Reading the interface of a minibinder, change by change

The starting design is a 65-residue minibinder that lays its second helix across a conserved domain protein from Acidithiobacillaceae, at a site made largely of loops.

Target sequence: MSEFMKLYNGMLYGIRDWTRWDTFQKTLVEQADGGWYVYFVGVDFPQAPLDAVTFRKVLGAIDILLHHDHKERYLGIVYVDDFEHPQLVKIYDPNNLGASCGSSGKVVPAGWILSRIPPEPLGEFVVPEGRKRWWREIFQD

Starting design: QPFGEYTKEERKKIEELVEKIKKLYRKKGKKVPSQDALIDMAIRYLHEYGDVETALEKIEEELDQ

Here is the predicted structure of the unmutated complex.
């Protein structure tokens, strides 16, 4: 099993409230050093890590999306291997969860993976066009 | 409260899966994770697999490797 898959399948710890998310987001911003891969599962497999500016921009866009789409039922959609020295972060799309009524027995992966190590392709998954458009707009000037 | 944002139905699924994960670890002779770690695991696997039985099957597969 690859180093990425060991982290991906390993023990992860949940962020369960907005105060803890805000603290952890600051940690990621401080560690924005050009060494983070960002994988939008089913949409955009990263060929290289994002530079620090782009990584912070993506983090900000994800933060806005999470606050917009999951306010009252948000108890844990971000999972991390280590809160102080993170190498892998799974972020679940609040509008695309397997426990929702929209699941028909298919596996619904995390929406976004932030990784210090090169990720492996996780396969193909259907992602709503609105999310694909949102993603593209992050990178447009 | 870790469950303050969940509905009654969602809390019931999480609690059911937590208890089943505990039993699975004991059956396999493995050290049972902390209650907080069990809750984190249950929520994450429900996000991906949607129901208690499917989530538990996947957890067992990973423990058996």
């Amino acid at each position: 099993m690859s180093e990425f898959m060991k982290l991906y399948n390993g023990m992860l710890y949940g962020i369960r409230d907005w105060t803890r998310w805000d603290t952890f987001q600051k940690t990621l911003v401080e560690q924005a050093d050009g060494g983070w891969y960002v994988y939008f599962v089913g949409v955009d497999f990263p060929q290289a890590p994002l530079d620090a500016v782009t990584f912070r921009k993506v983090l900000g866009a994800i933060d806005i999306l999470l606050h917009h789409d999951h306010k009252e039922r948000y108890l844990g959609i971000v999972y991390v291997d280590d809160f102080e020295h993170p190498q892998l972060v799974k972020i679940y799309d609040p509008n695309n969860l397997g426990a929702s009524c929209g699941s028909s027995g298919k596996v619904v992966p995390a929406g976004w993976i932030l990784s210090r190590i090169p990720p492996e392709p996780l396969g193909e998954f259907v992602v709503p066009e609105g999310r694909k458009r949102w993603w593209r707009e992050i990178f447009q000037d | 409260q870790p469950f303050g944002e969940y509905t009654k139905e969602e809390r019931k699924k999480i609690e059911e899966l937590v208890e089943k994960i505990k039993k699975l670890y004991r059956k396999k002779g493995k050290k049972v994770p902390s209650q907080d770690a069990l809750i984190d695991m249950a929520i994450r696997y429900l996000h991906e697999y949607g129901d208690v039985e499917t989530a538990l099957e996947k957890i067992e597969e990973e423990l058996d490797q």

At one end of that helix, the binder's Asp36 and Asp40 pair with target Arg16. At the other, its Glu48 pairs with target Lys90, while Met41, Arg44 and His47 rest on nonpolar and aromatic target residues in between. Nothing here is measured in a lab: the structures are computed, and each outcome is a prediction drawn from them.

Each variant is built on and compared with the reference, the best design so far. Residues belong to the binder unless marked as the target's.

The first variant combines Pro2Gln, Tyr6Trp and Asp40Trp. Pro2 and Tyr6 only graze the target, while Asp40 adds to its salt bridge by touching target Tyr13 and hydrogen bonding to the backbone of target Gly14. Could these changes cost the binder some of its grip?

Result: Yes, the predicted grip loosens sharply, and no reliable bound arrangement emerges. Replacing a small acid with a bulky neutral ring is a plausible cause, though the other changes may contribute.

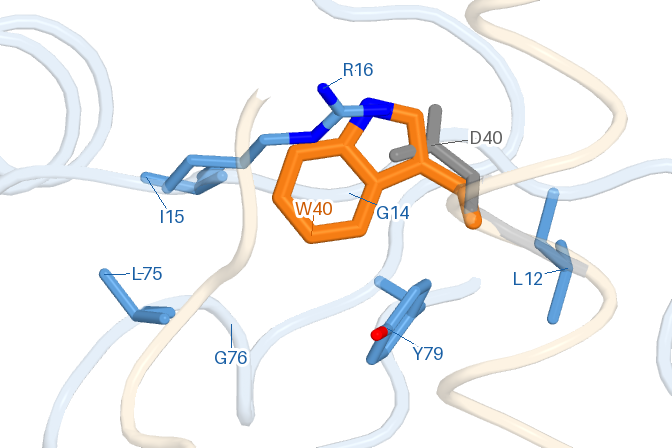
Asp40Trp on the reference pose near target Gly14 and Arg16, with the old side chain gray, the new one orange and target residues blue. Here and below, any dashes link polar atoms that lie close in one sampled model; a bond that most other predictions lack is treated as absent in the text.

Tyr6Trp, Thr7Trp and Gln65Met all fall in loops. Tyr6 brushes target Gly76, Thr7 has no lasting contact, and Gln65 rests on target Met1. After these changes, does the binder bind more or less avidly?

Result: Much less avidly, the prediction suggests, and its placement becomes uncertain. Adjacent tryptophans may be too bulky for this loop.

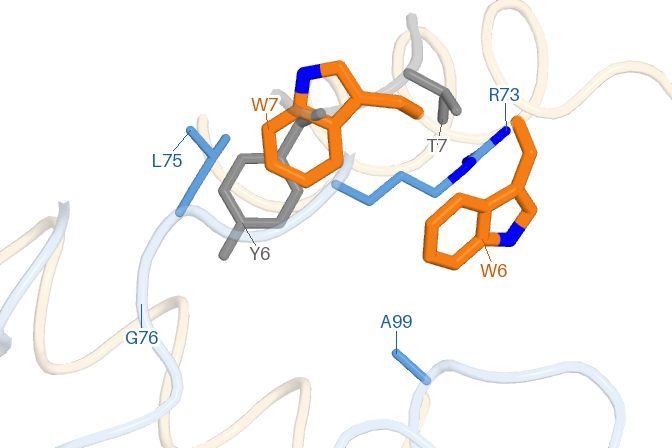
Tyr6Trp and Thr7Trp on the reference pose, near target Arg73 and Gly76.

Now take Tyr6Phe, Met41Phe and Gly50Ser. Met41 lies against target Met11, while Tyr6 and Gly50, both in loops, skim the target. Is this variant a stronger or weaker binder than the reference?

Result: Stronger, as modelled, and it becomes the reference. Phe6 meets target Tyr74, Phe41 keeps target Met11, and Ser50 settles against target Gly98. Arg44 and Tyr45 gain hydrogen bonds to the target backbone from Tyr8 to Gly10. The helix may be better seated, but no single change can take the credit.

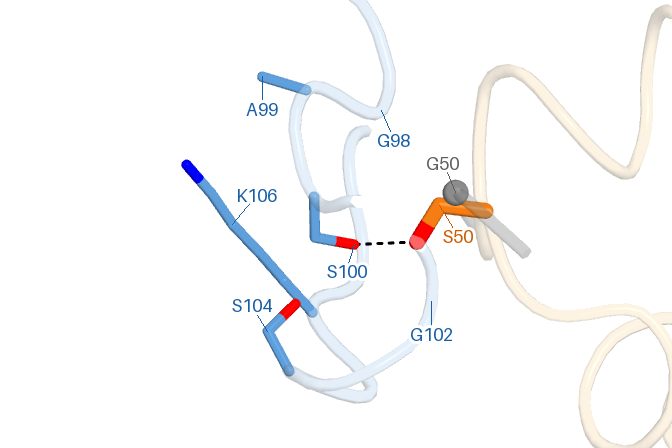
Gly50Ser beside target Gly98 and Ala99.

Phe6Tyr and Phe41Tyr add hydroxyls to the rings touching target Tyr74 and Met11, while Asp40Asn removes the charge facing target Arg16. Does this combination improve binding?

Result: No, predicted binding is far worse, with no dependable pose. Asparagine is about the size of aspartate but cannot form a salt bridge, which may account for part of the loss.

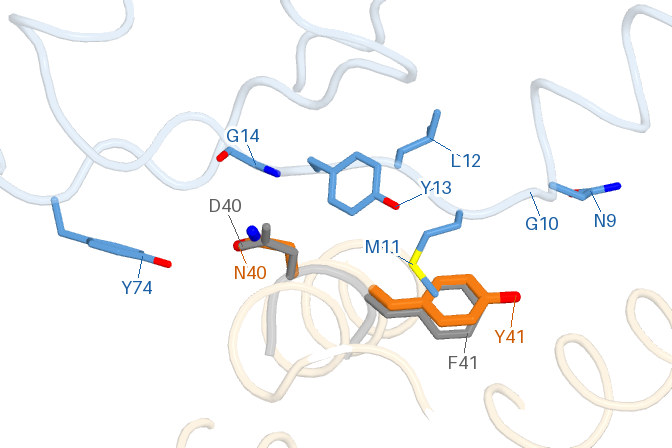
Asp40Asn and Phe41Tyr near target Met11, Tyr13 and Gly14.

Asp40Leu, Tyr45Asn and Glu62Asn come together. Asp40 pairs with target Arg16, Tyr45 bonds to the backbone of target Asn9, and Glu62, on the third helix, touches target Asn9 and Gly10. Do these changes compromise recognition of the target?

Result: Yes, computed recognition is badly compromised, and the binder cannot be placed with confidence. Disturbing polar contacts at separate patches is a likely reason.

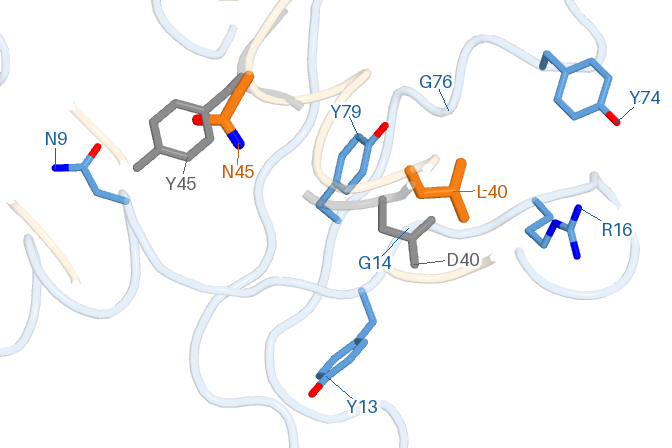
Asp40Leu and Tyr45Asn with target Asn9, Gly14 and Arg16.

Phe41Val and Glu62Asp shorten the side chains lying against target Asn9, Gly10 and Met11. Could this cost the binder some grip?

Result: Yes, the modelled grip loosens greatly, leaving no clear pose. Position 41 stays nonpolar and position 62 acidic, so reach or shape is probably at issue.

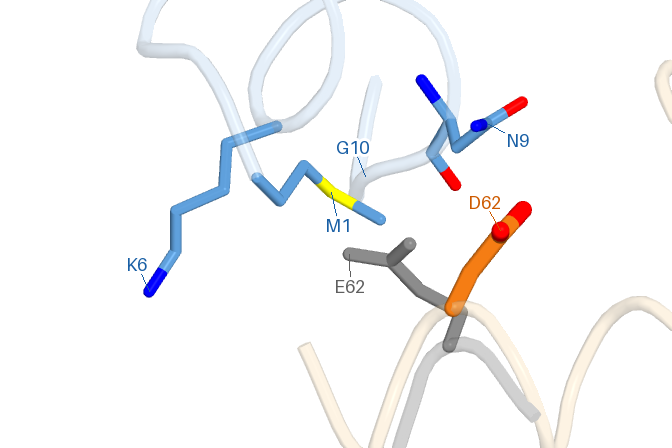
Glu62Asp on the reference pose, near target Asn9 and Gly10.

Ile43Glu puts an acid in the middle of the second helix, where isoleucine leans on target Tyr74. Does the binder now bind more or less avidly?

Result: Far less avidly, by prediction. Glu43 hydrogen bonds to target Tyr74, Glu62 bonds to target Asn9 and Phe41 reaches target Gly10, while Ser50 leaves target Gly98. In this setting, the new bonds may not repay the cost of drawing a charge out of water.

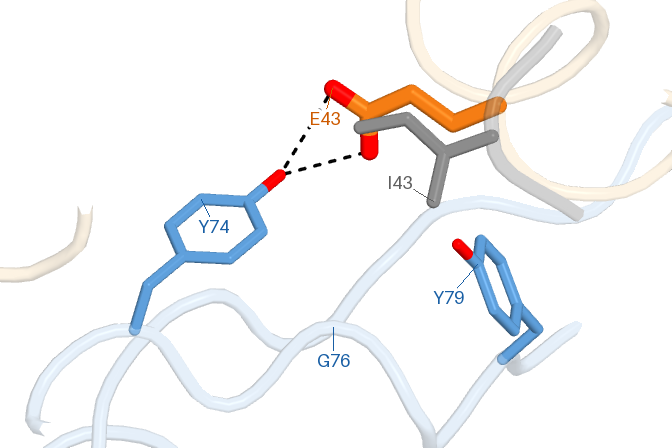
Ile43Glu with target Tyr74, Gly76 and Tyr79.

Consider Pro2Glu with Glu48Gly. Pro2 grazes target Tyr74, whereas Glu48 pairs with target Lys90, hydrogen bonds to target Tyr92 and joins target Val108 backbone to backbone. Is this variant stronger or weaker than the reference?

Result: Much weaker in the prediction, with no trustworthy placement. Glycine removes the acid and tends to destabilize helices, and either effect could matter.

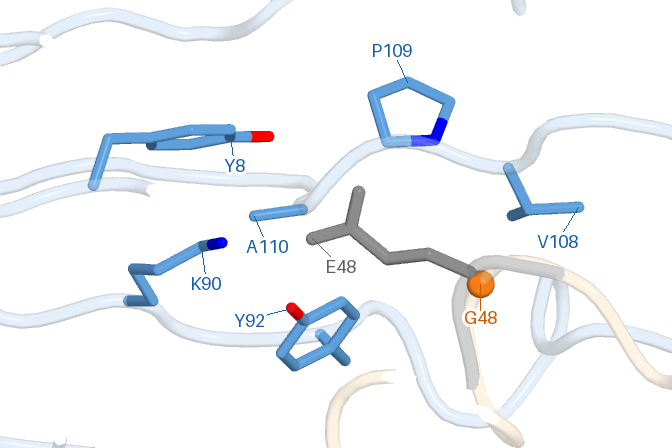
Glu48Gly on the reference pose, with target Lys90, Tyr92 and Val108.

Arg44Lys accompanies Glu48Phe. Arg44 bonds to the backbone of target Tyr8 and Gly10 and lies against target Leu12, Tyr79 and Tyr92. One turn along, Glu48 holds target Lys90. Do these changes improve binding?

Result: No, binding is expected to be far worse, and the pose is unresolved. Lysine lacks arginine's broad hydrogen-bonding group and phenylalanine cannot pair with a charge as an acid does, so both are suspects.

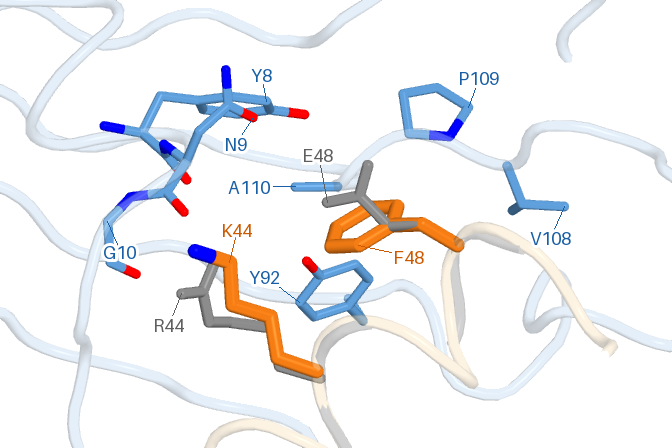
Arg44Lys and Glu48Phe on the reference pose, with target Tyr8, Gly10 and Tyr92.

Ile39Phe is paired with Ile43Glu, a helical turn away. Ile39 scarcely reaches target Arg16, and Ile43 rests on target Tyr74. Does the pair compromise recognition?

Result: No, predicted recognition improves, and both changes enter the reference. Glu43 hydrogen bonds to target Tyr74 and Tyr79 and touches target Gly76, while His47 also bonds to target Tyr79. Since Ile43Glu alone ranks far lower, Phe39 makes the difference here, although it only brushes target Arg16 and Tyr74. Perhaps its ring positions or shelters the glutamate.

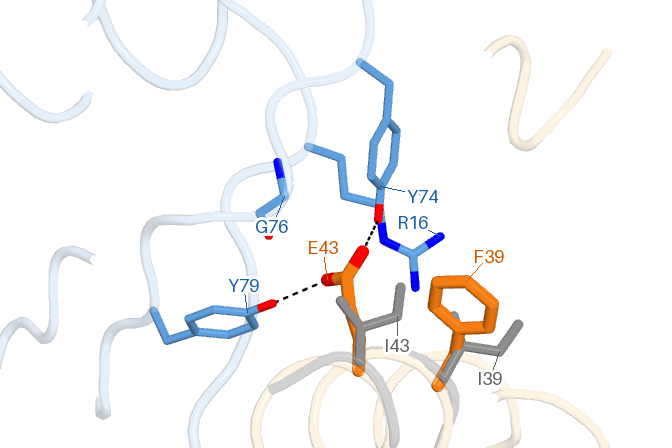
Ile39Phe and Ile43Glu with target Arg16, Tyr74 and Tyr79.

Phe6Tyr, on its own, adds a hydroxyl to the loop ring lying against target Tyr74. Could it cost the binder some grip?

Result: No, the computed grip tightens, and Tyr6 is carried forward. The ring still meets target Tyr74 and no new hydrogen bond appears, so the contacts do not explain the gain.

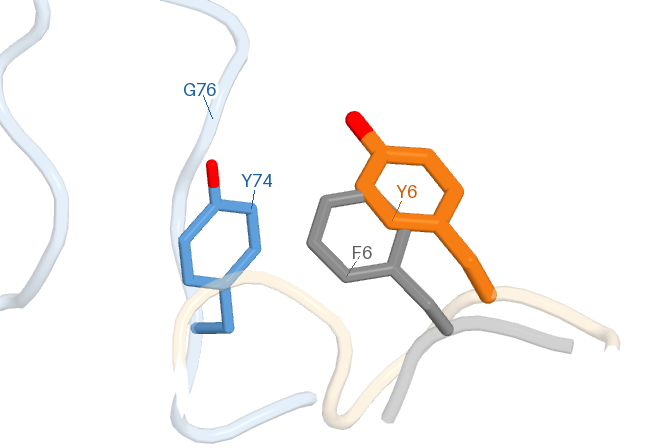
Phe6Tyr beside target Tyr74 and Gly76.

Tyr49Asp alters the loop after the second helix, where tyrosine lightly touches target Val107. Does the binder then bind more or less avidly?

Result: Much less avidly, as modelled. Asp49 meets target Gly98, but Tyr45 lets go of target Asn9 and Glu48 loses a hydrogen bond to target Tyr8. Tyr49 may therefore help by supporting its neighbors.

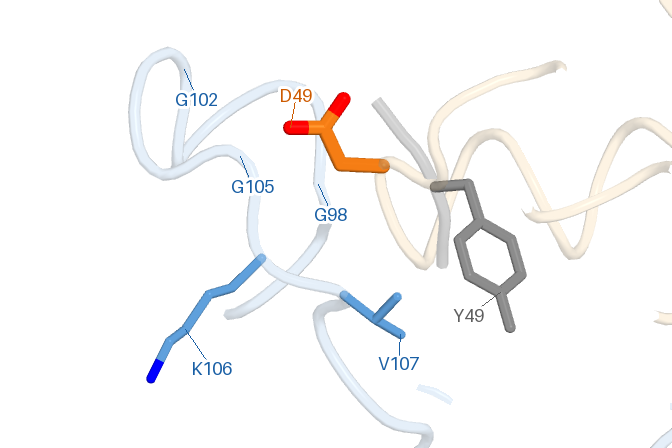
Tyr49Asp near target Gly98 and Val107.

Asp40Glu, Glu43Lys and Tyr45Ala change the partners of target Arg16, of target Tyr74 and Tyr79, and of target Asn9, respectively. Is this variant stronger or weaker than the reference?

Result: Far weaker, by prediction, with no settled pose. A longer acid, a reversed charge and a missing ring could each disturb the helix's fit.

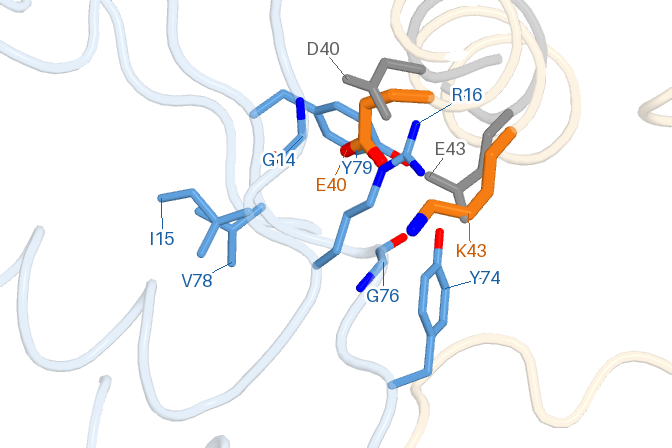
Asp40Glu and Glu43Lys on the reference pose, with target Arg16, Tyr74 and Tyr79.

Asp40Glu alone lengthens the acid that nestles against target Tyr13 and Gly14 and pairs with target Arg16. Does it improve binding?

Result: No, it makes predicted binding far worse. The salt bridge and the bond to target Gly14 survive, but the close packing goes. Asp36 also loses its backbone hydrogen bond to target Arg16, and Phe41 leaves target Gly10. The extra length probably nudges the helix away.

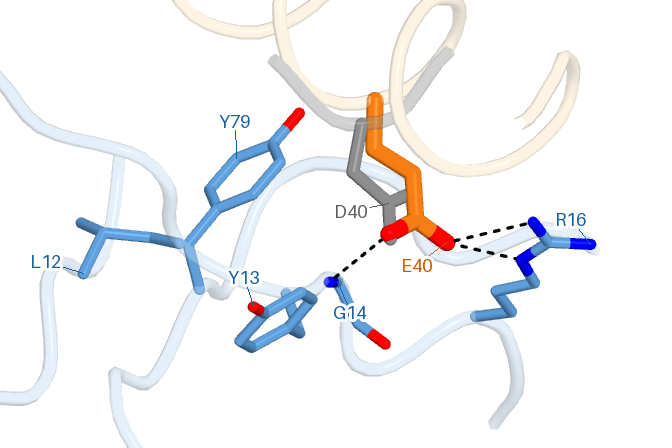
Asp40Glu with target Tyr13, Gly14 and Arg16.

Next come Glu5Phe and Glu48Ile. Glu5 touches target Tyr74 and the similarly charged target Glu72, while Glu48 bonds to target Tyr8, Lys90 and Tyr92. Do these changes compromise recognition?

Result: Yes, modelled recognition suffers heavily, and no convincing complex forms. Any relief of repulsion at position 5 seems outweighed, plausibly because isoleucine cannot make the polar bonds of Glu48.

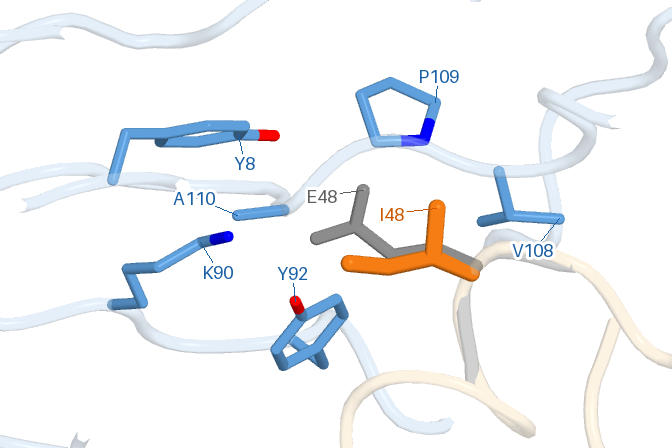
Glu48Ile on the reference pose, with target Tyr8, Lys90 and Tyr92.

Phe41Ile replaces the ring covering target Gly10 and Met11 with a smaller, branched side chain. Could this cost the binder some grip?

Result: Yes, the predicted grip loosens. Ile41 keeps target Met11 but not Gly10, and Arg44 and Tyr45 lose their bonds to target Tyr8 and Asn9. Those bonds are also absent from the starting design with Met41, suggesting that phenylalanine helps seat this region.

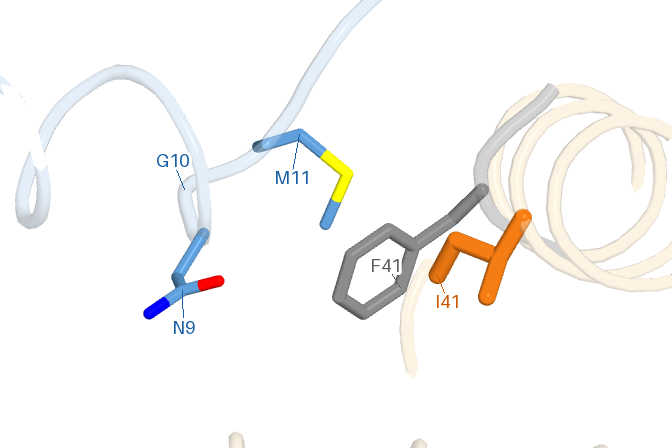
Phe41Ile with target Asn9, Gly10 and Met11.

Another variant carries Gln1Met, Glu5Ser and Asp36Val. Gln1 skims target Tyr74, Glu5 touches target Glu72 and Tyr74, and Asp36 holds target Arg16. Does it bind more or less avidly?

Result: Far less avidly, the computation suggests. The binder's Met1 has no stable contact, Ser5 keeps only target Glu72, and Val36 retains the backbone bond without the salt bridge. That lost charge pair is one likely contributor.

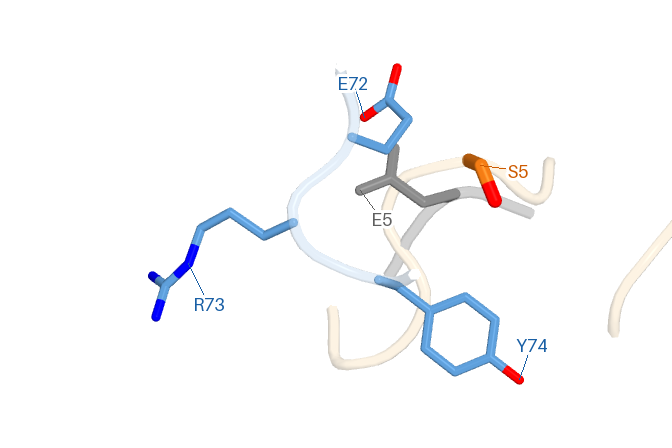
Glu5Ser near target Glu72, Arg73 and Tyr74.

Take Asp36Gly, Phe39Arg and Glu62Tyr together. Asp36 pairs with target Arg16, Phe39 grazes it, and Glu62 lies on target Asn9 and Gly10. Is this variant stronger or weaker than the reference?

Result: Weaker, as predicted. Tyr62 keeps the same neighbors, but Gly36 loses contact and Arg39 sits close to target Arg16. Trading attraction for repulsion there probably hurts.

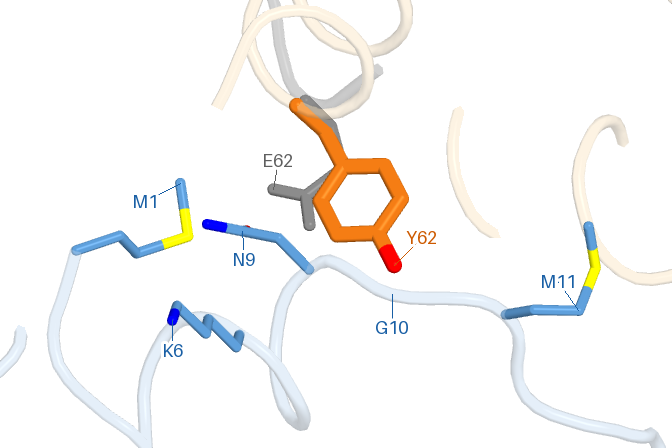
Glu62Tyr with target Lys6, Asn9 and Gly10.

The best design overall is the reference reached with Phe6Tyr. It differs from the start by Ile39Phe, Met41Phe, Ile43Glu and Gly50Ser, ranks far above it in predicted binding, and has a confidently modelled interface.

Final design: QPFGEYTKEERKKIEELVEKIKKLYRKKGKKVPSQDALFDFAERYLHEYSDVETALEKIEEELDQ

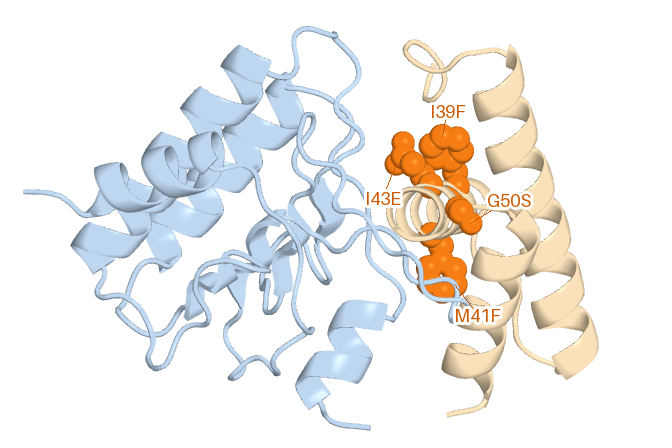
The final complex, with the target pale blue, the binder pale orange and side chains that differ from the start as orange spheres.

For this target, the predictions favor a helix anchored by acids at both ends: Asp36 and the short Asp40 facing target Arg16, and Glu48 facing target Lys90, Tyr8 and Tyr92. Between them, they favor Phe41 over target Gly10 and Met11, Arg44 and Tyr45 bonding to the target backbone, and His47 and Glu43 against the target's tyrosines, with Glu43 favored only alongside Phe39. Tyrosine is preferred at loop positions 6 and 49. The predictions argue against lengthening Asp40, putting a smaller branched residue at 41 or placing aspartate at 49. Less directly, since the evidence comes from combined changes, they also argue against removing the anchoring acids or bringing positive charge near target Arg16.